Changing a minibinder against a DUF6261 family protein

The target is a DUF6261 family protein from Reichenbachiellaceae: MIKLRTSYLLPAELAETTANYLKAIQEAGITDPFVLKIVDLLELDLEALQQALVAVRLNQLVSELSKLDALRDDLFIGFRDLVDANKRRRSEVIQEAYNKVWPVIEQAGTGLYRLGYTEQSGKLSALFNELDEEQYQPAMTTMNVKEIYEELKQAQVEFNNLYNERLEADQLADYPTLSEAKSGIAPHLNALISTFDILQSTTDGEFEELITQIDGITSSVMTVAKARKTRSENEATETEEEAPEEVA

The starting binder has 67 residues: MKEEKLEELVEEYIKLFDNKMNYLYYLLEQKKKGEFPDLDEDDLADIANEKYKERFIKIFEEYRKNQ

Structure prediction before any mutation:
């Protein structure tokens, strides 16, 4: 059988490969108790590895949410200040537009960007629900603030989408490290492949179709992993040659 | 076959694989020191596999006898 080099695989590749093996074995209807015992171990390992991957994603989402919060803060301040600046213009049409829009901003709160994530989103939603009415659209166009208003609405949509992704990730998070999860799954994957190696040599083709499918899965992931490994080794060698050791 | 015996054989099989991997790691360390200049990592893995192959088969034969 084609060798699976688990140390070459990224955690996500290892999870995908394991899932594909388990699917192939399930669809083949394997009843061998030895194989099924290893499958049971791998099902637990896959769950642990998937939870570890979610925990890494959750940490990334915290940083990304902070950036989107800062963006919507800047756009709200920009929108508010551009509307407020129109109070100094002498056009009667512009003064009427200002007097229509500014009270809506005041009602939402001129400092709403200082609120927590959920309360700020609620205030922005109320602001958009009112200003999206037809009576306010011409006023915002007249004051030349429509573009930044639409940018602010888009920033809130992006923030809310990412916030909901974080809530879903929180439900799935458990706390194995990626290193612990990878160390747990590797021996069981190796035992699975070794078992099919023996079955290949000790049976009259009973498992040939499944073994071919498993080899196809292994070949697909190992081609990418070996190419990545070779590039990493070449880069390390080139860096070492170009940056000679310093004497302490 | 009793469930406890099955679990024992599967556990023994997994532990035997750890022993094979420790042997492979030893070979890879010797390669870093200049041993095996004509052999790549897959060749060394084949050497380790061949050394342990009969032991894996014996565990599986014991499983087959007791099935």

The site has a hydrophobic patch, including target F34, I198 and L199, and a polar stretch around target H188, N190 and S194. The binder's first helix runs along these and meets target K37. Its second helix shares the patch and sets acidic side chains against target K3, R5 and K226.

All structures and binding outcomes here are computed, not measured. Each design changes the incumbent, the best binder so far, and is compared with it.

1. With F17H, in the first helix, predicted binding far surpasses that of the starting binder. The phenylalanine lay against target N190, while the histidine reaches both N190 and A191. Nearby, binder I14 gains contact with target L41. A smaller, polar ring probably suits this partly polar surface better. F17H becomes the incumbent.

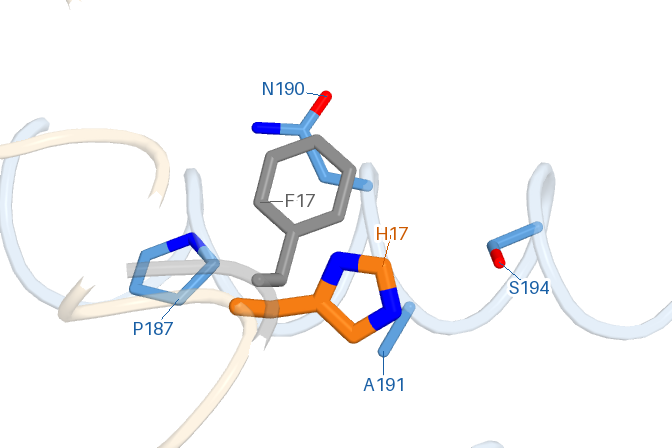
F17H near target P187, N190, A191 and S194, with the old side chain in gray, the new one in orange and target residues in blue. These views use one predicted model apiece and draw its polar contacts as dashes; the discussion ignores those that don't recur across predictions.

2. The complex bearing H17R is predicted to be far looser than the incumbent's. Arginine keeps target A191 and hydrogen-bonds to H188, but leaves N190. The binder shifts, and its Y13 loses hydrogen bonds to target S194 and the T195 backbone. The long, charged side chain may not fit without displacing the helix. H17 stays.

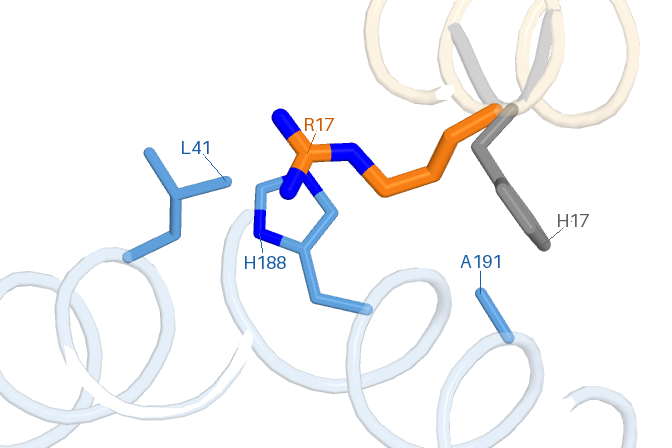
H17R with target L41, H188 and A191, the old binder overlaid on the new pose.

3. The E41D variant is expected to bind about as well as the incumbent. In the second helix, the shorter acid keeps the salt bridge to target K229 and still touches Y8, though it no longer hydrogen-bonds to it. That bond seems dispensable, but the change offers no gain and is not kept.

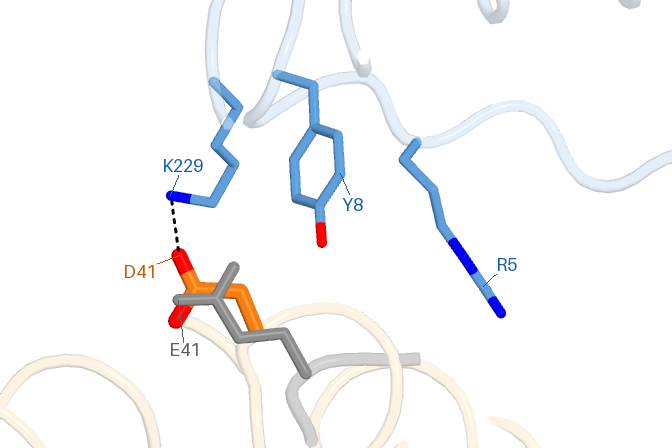
E41D with target R5, Y8 and K229.

4. Modelled binding with L6V/H17Y falls far behind the incumbent's. Binder L6 rested against target P33, F34 and K37, whereas valine reaches only P33. Tyrosine keeps target N190 but trades A191 for A248, at the end of the target chain. The larger ring may fit poorly, but its effect cannot be separated from the valine's. Both are dropped.

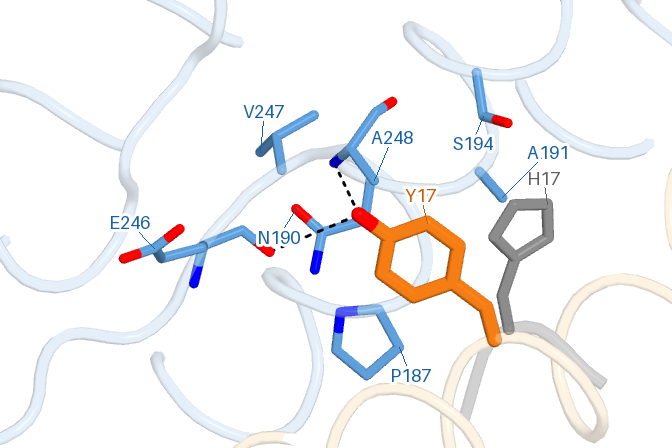
H17Y with target P187, N190, A191, S194 and E246 to A248.

5. D42E gives a complex that is predicted to be looser. The aspartate in the second helix forms salt bridges with target R5 and K226, and glutamate retains only the one to R5. The charge is identical, so the extra length probably places the carboxylate less well between its partners. D42 remains.

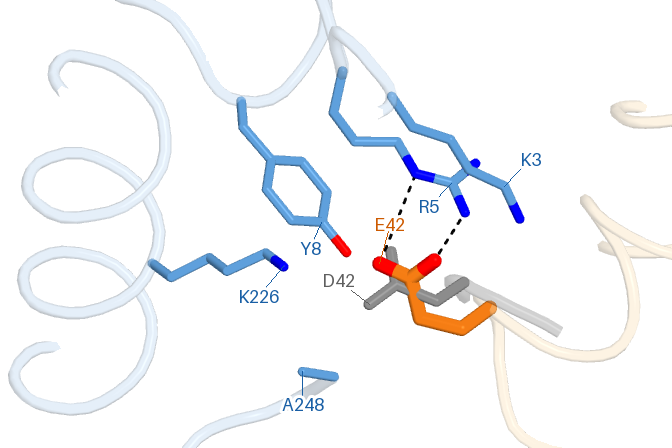
D42E with target K3, R5, Y8 and K226.

6. The H17L/Y63F variant is predicted to bind much worse. Leucine touches target A191 and S194 but leaves N190. Near the end of the second helix, phenylalanine lies against target P33 and F34 but lacks the hydroxyl with which Y63 hydrogen-bonded to target D32 and the F34 backbone. Both changes remove polar groups, and either could be responsible. Neither is kept.

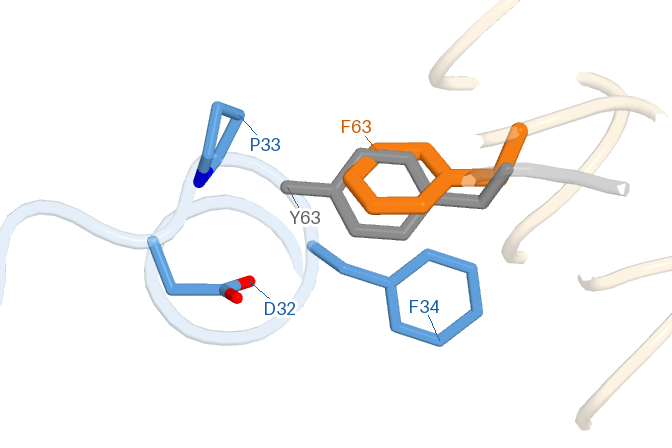
Y63F with target D32, P33 and F34.

7. Computed binding with I57L resembles the incumbent's. Both side chains sit against target I198 from the second helix. This hydrophobic contact seems indifferent to where the side chain branches, and I57 is retained.

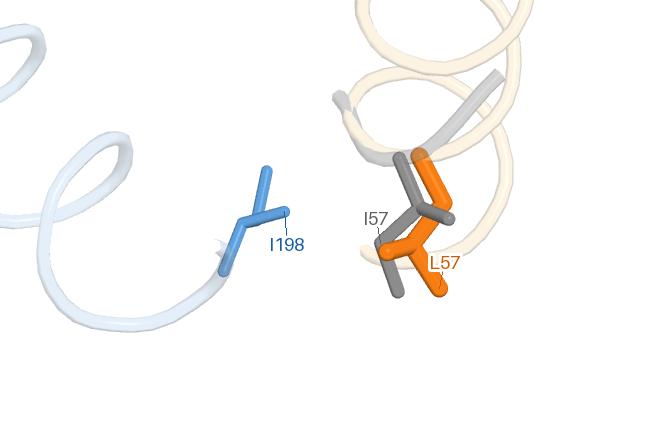
I57L beside target I198.

8. The complex bearing N49R is expected to be about as tight as the incumbent's. The asparagine, in the second helix, only grazes target K3. Arginine makes fuller contact but brings positive charge close to target K3 and R5. Added contact and repulsion may cancel, and the change is set aside.

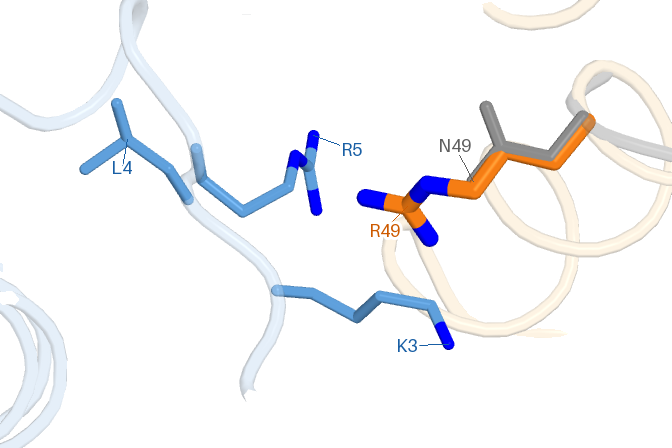
N49R with target K3, L4 and R5.

9. The Y13R variant is predicted to bind worse. Binder Y13 sets its ring against target F34, I38 and A191 and hydrogen-bonds to S194 and T195. Arginine keeps F34 and forms a salt bridge with target D32, with the binder in a different pose. The new ion pair apparently cannot replace a residue that serves both the hydrophobic and polar parts of the site. Y13 stays.

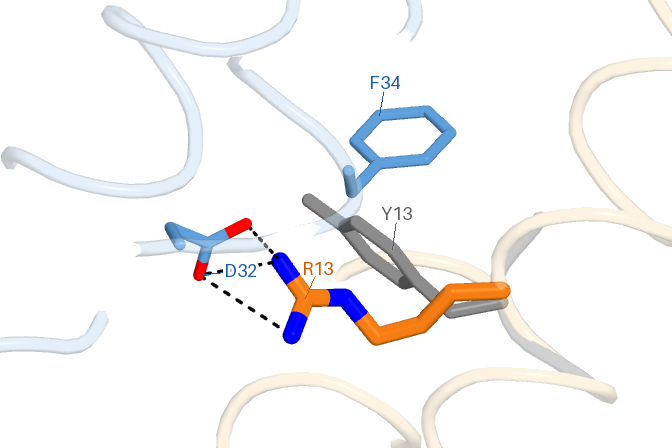
Y13R with target D32 and F34, the old binder overlaid on the new pose.

10. Predicted binding with L24N/I57L is on a par with the incumbent's. Binder L24 only brushes target R5, and asparagine has no lasting contact with the target. L57 again meets target I198. Since I57L alone was neutral, position 24 appears to contribute little. The incumbent stands.

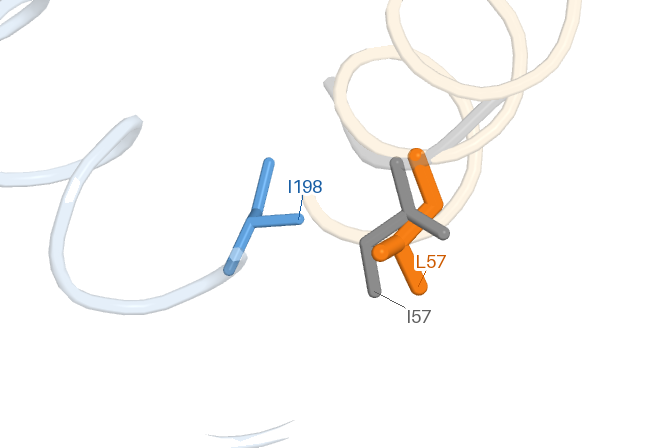
I57L beside target I198, in the design that also carries L24N.

11. H17Q/D18K gives a complex predicted to be tighter. Glutamine preserves the histidine's contacts with target N190 and A191 and adds a hydrogen bond to S194. Lysine touches target P187, as the aspartate did, and binder Y13 gains contact with target S194 and I198. The new hydrogen bond is a plausible cause, but the charge reversal at 18 could also matter, and neither change is tested alone. This design becomes the incumbent.

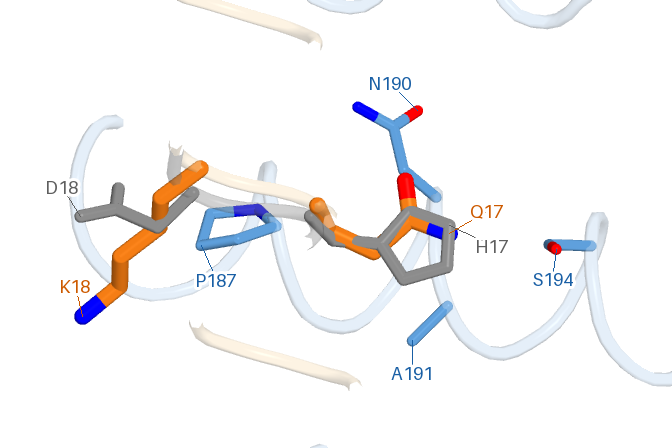
H17Q/D18K with target P187, N190, A191 and S194.

12. The V10S variant is expected to bind far worse than the new incumbent. Valine fits against target F34 and K37, which serine hardly reaches. The binder shifts, its L6 leaves target P33 and F34, and its E3 loses the salt bridge to K37. A small polar group seems unable to hold this part of the first helix on the hydrophobic patch. V10 is retained.

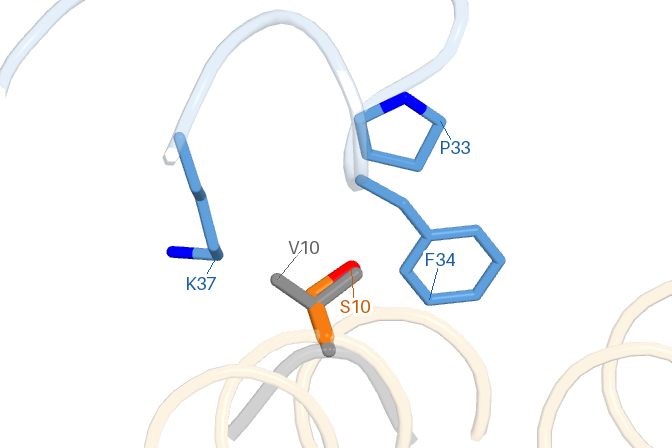
V10S with target P33, F34 and K37, the old binder overlaid on the new pose.

13. Modelled binding with E7W/I14N trails the incumbent's. Tryptophan gives up the salt bridge from binder E7 to target K37 and finds no stable partner. Asparagine loses the contact between binder I14 and target H188, and only skims K37. The pose moves as well. Either loss could unsettle the first helix, and both changes are discarded.

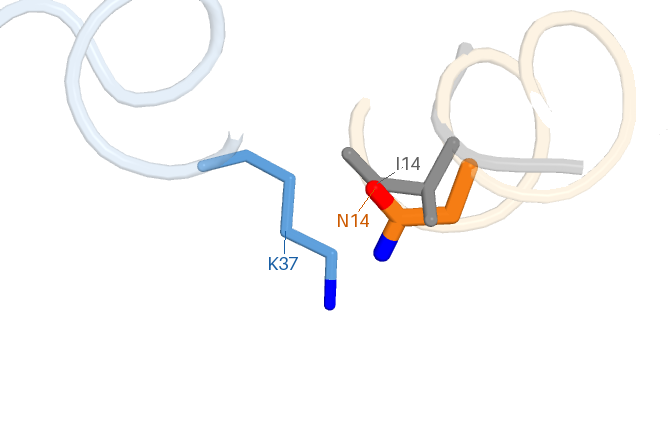
I14N near target K37, the old binder overlaid on the new pose.

14. The complex bearing F60R is computed to be looser. From the second helix, phenylalanine covers target F34, T195, I198 and L199. Arginine keeps only F34 and forms a salt bridge with target D32. As at position 13, that ion pair appears a poor exchange for an aromatic ring on the patch. F60 stays.

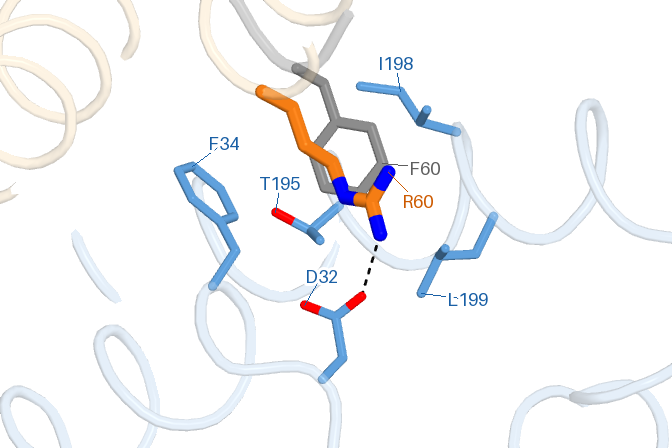
F60R with target D32, F34, T195, I198 and L199.

15. The R64N variant is expected to bind about equally well. Near the binder's C-terminus, arginine makes only glancing contact with target T202, and asparagine makes none that persists. There seems little to lose at this edge, and the incumbent is unchanged.

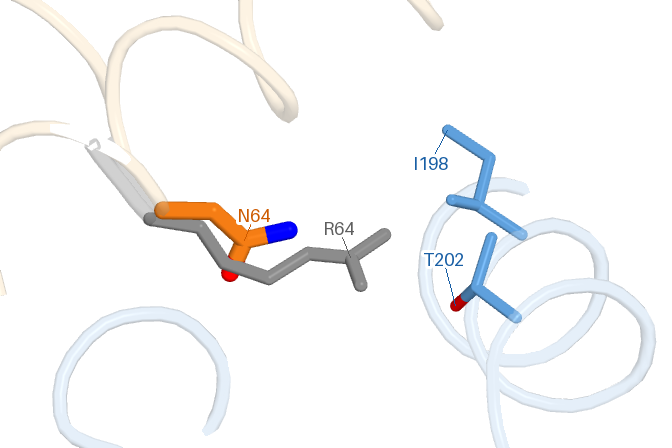
R64N near target I198 and T202.

16. Predicted binding with F60W matches the incumbent's. Tryptophan covers the same target residues as phenylalanine: F34, T195, I198 and L199. Taken with F60R, this suggests that the position needs a broad hydrophobic face and has room for a larger one, without benefiting from it. F60 is kept.

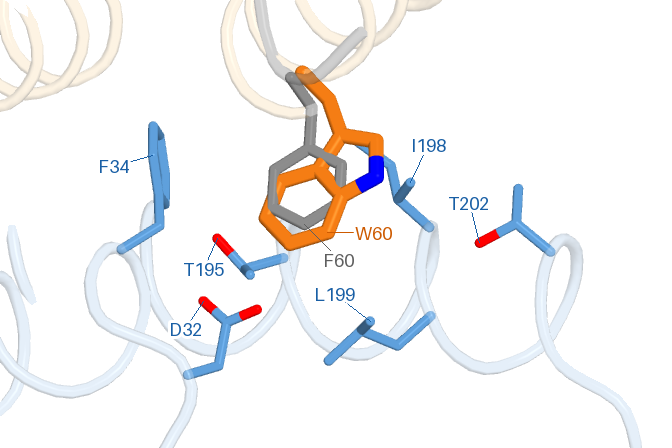
F60W with target D32, F34, T195, I198, L199 and T202.

17. With L6I/L9Q, the complex is predicted to be about as tight as the incumbent's. Isoleucine keeps target P33 but loses F34 and K37, while position 9 only grazes target F34 before and after. Valine at 6 lost the same contacts in design 4, which hints that H17Y was the more harmful change there, though the backgrounds differ. Neither L6I nor L9Q is adopted.

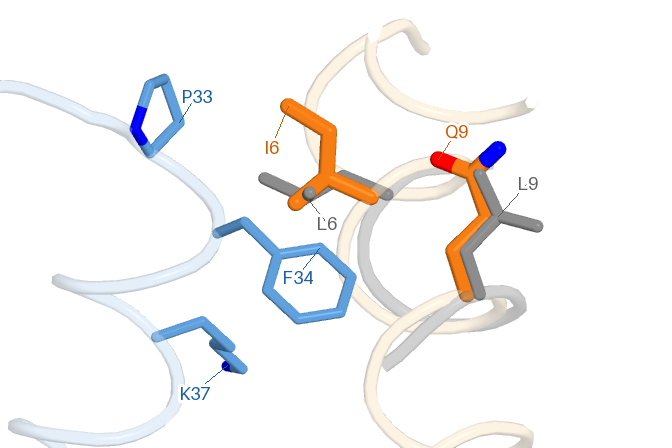
L6I/L9Q with target P33, F34 and K37.

The best binder overall is design 11, which differs from the start by F17Q/D18K and is predicted to bind far better: MKEEKLEELVEEYIKLQKNKMNYLYYLLEQKKKGEFPDLDEDDLADIANEKYKERFIKIFEEYRKNQ

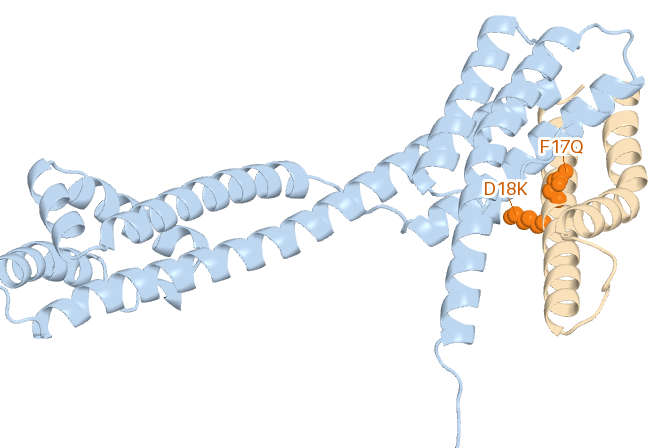
The final complex, with the target in pale blue, the binder in pale orange and the side chains that differ from the start as orange spheres.

The predictions favor a binder that covers the hydrophobic patch around target F34 and I198. That means a nonpolar side chain such as valine at binder position 10, tyrosine at 13 to combine ring contact with hydrogen bonds, and phenylalanine or tryptophan at 60. At 17, facing target N190, A191 and S194, they favor a medium-sized polar residue: histidine, or glutamine alongside K18. Against the target's basic residues, they favor aspartate at 42 and accept either acid at 41. E7, I14 and Y63 are reasonable to keep, although each was only replaced as part of a pair.

Binder positions 6, 9, 24, 49, 57 and 64 appear to tolerate some variation. The changes to avoid, on these predictions, are serine at 10, a longer acid at 42, and arginine at 13, 17 or 60, even where it offers a new salt bridge or hydrogen bond.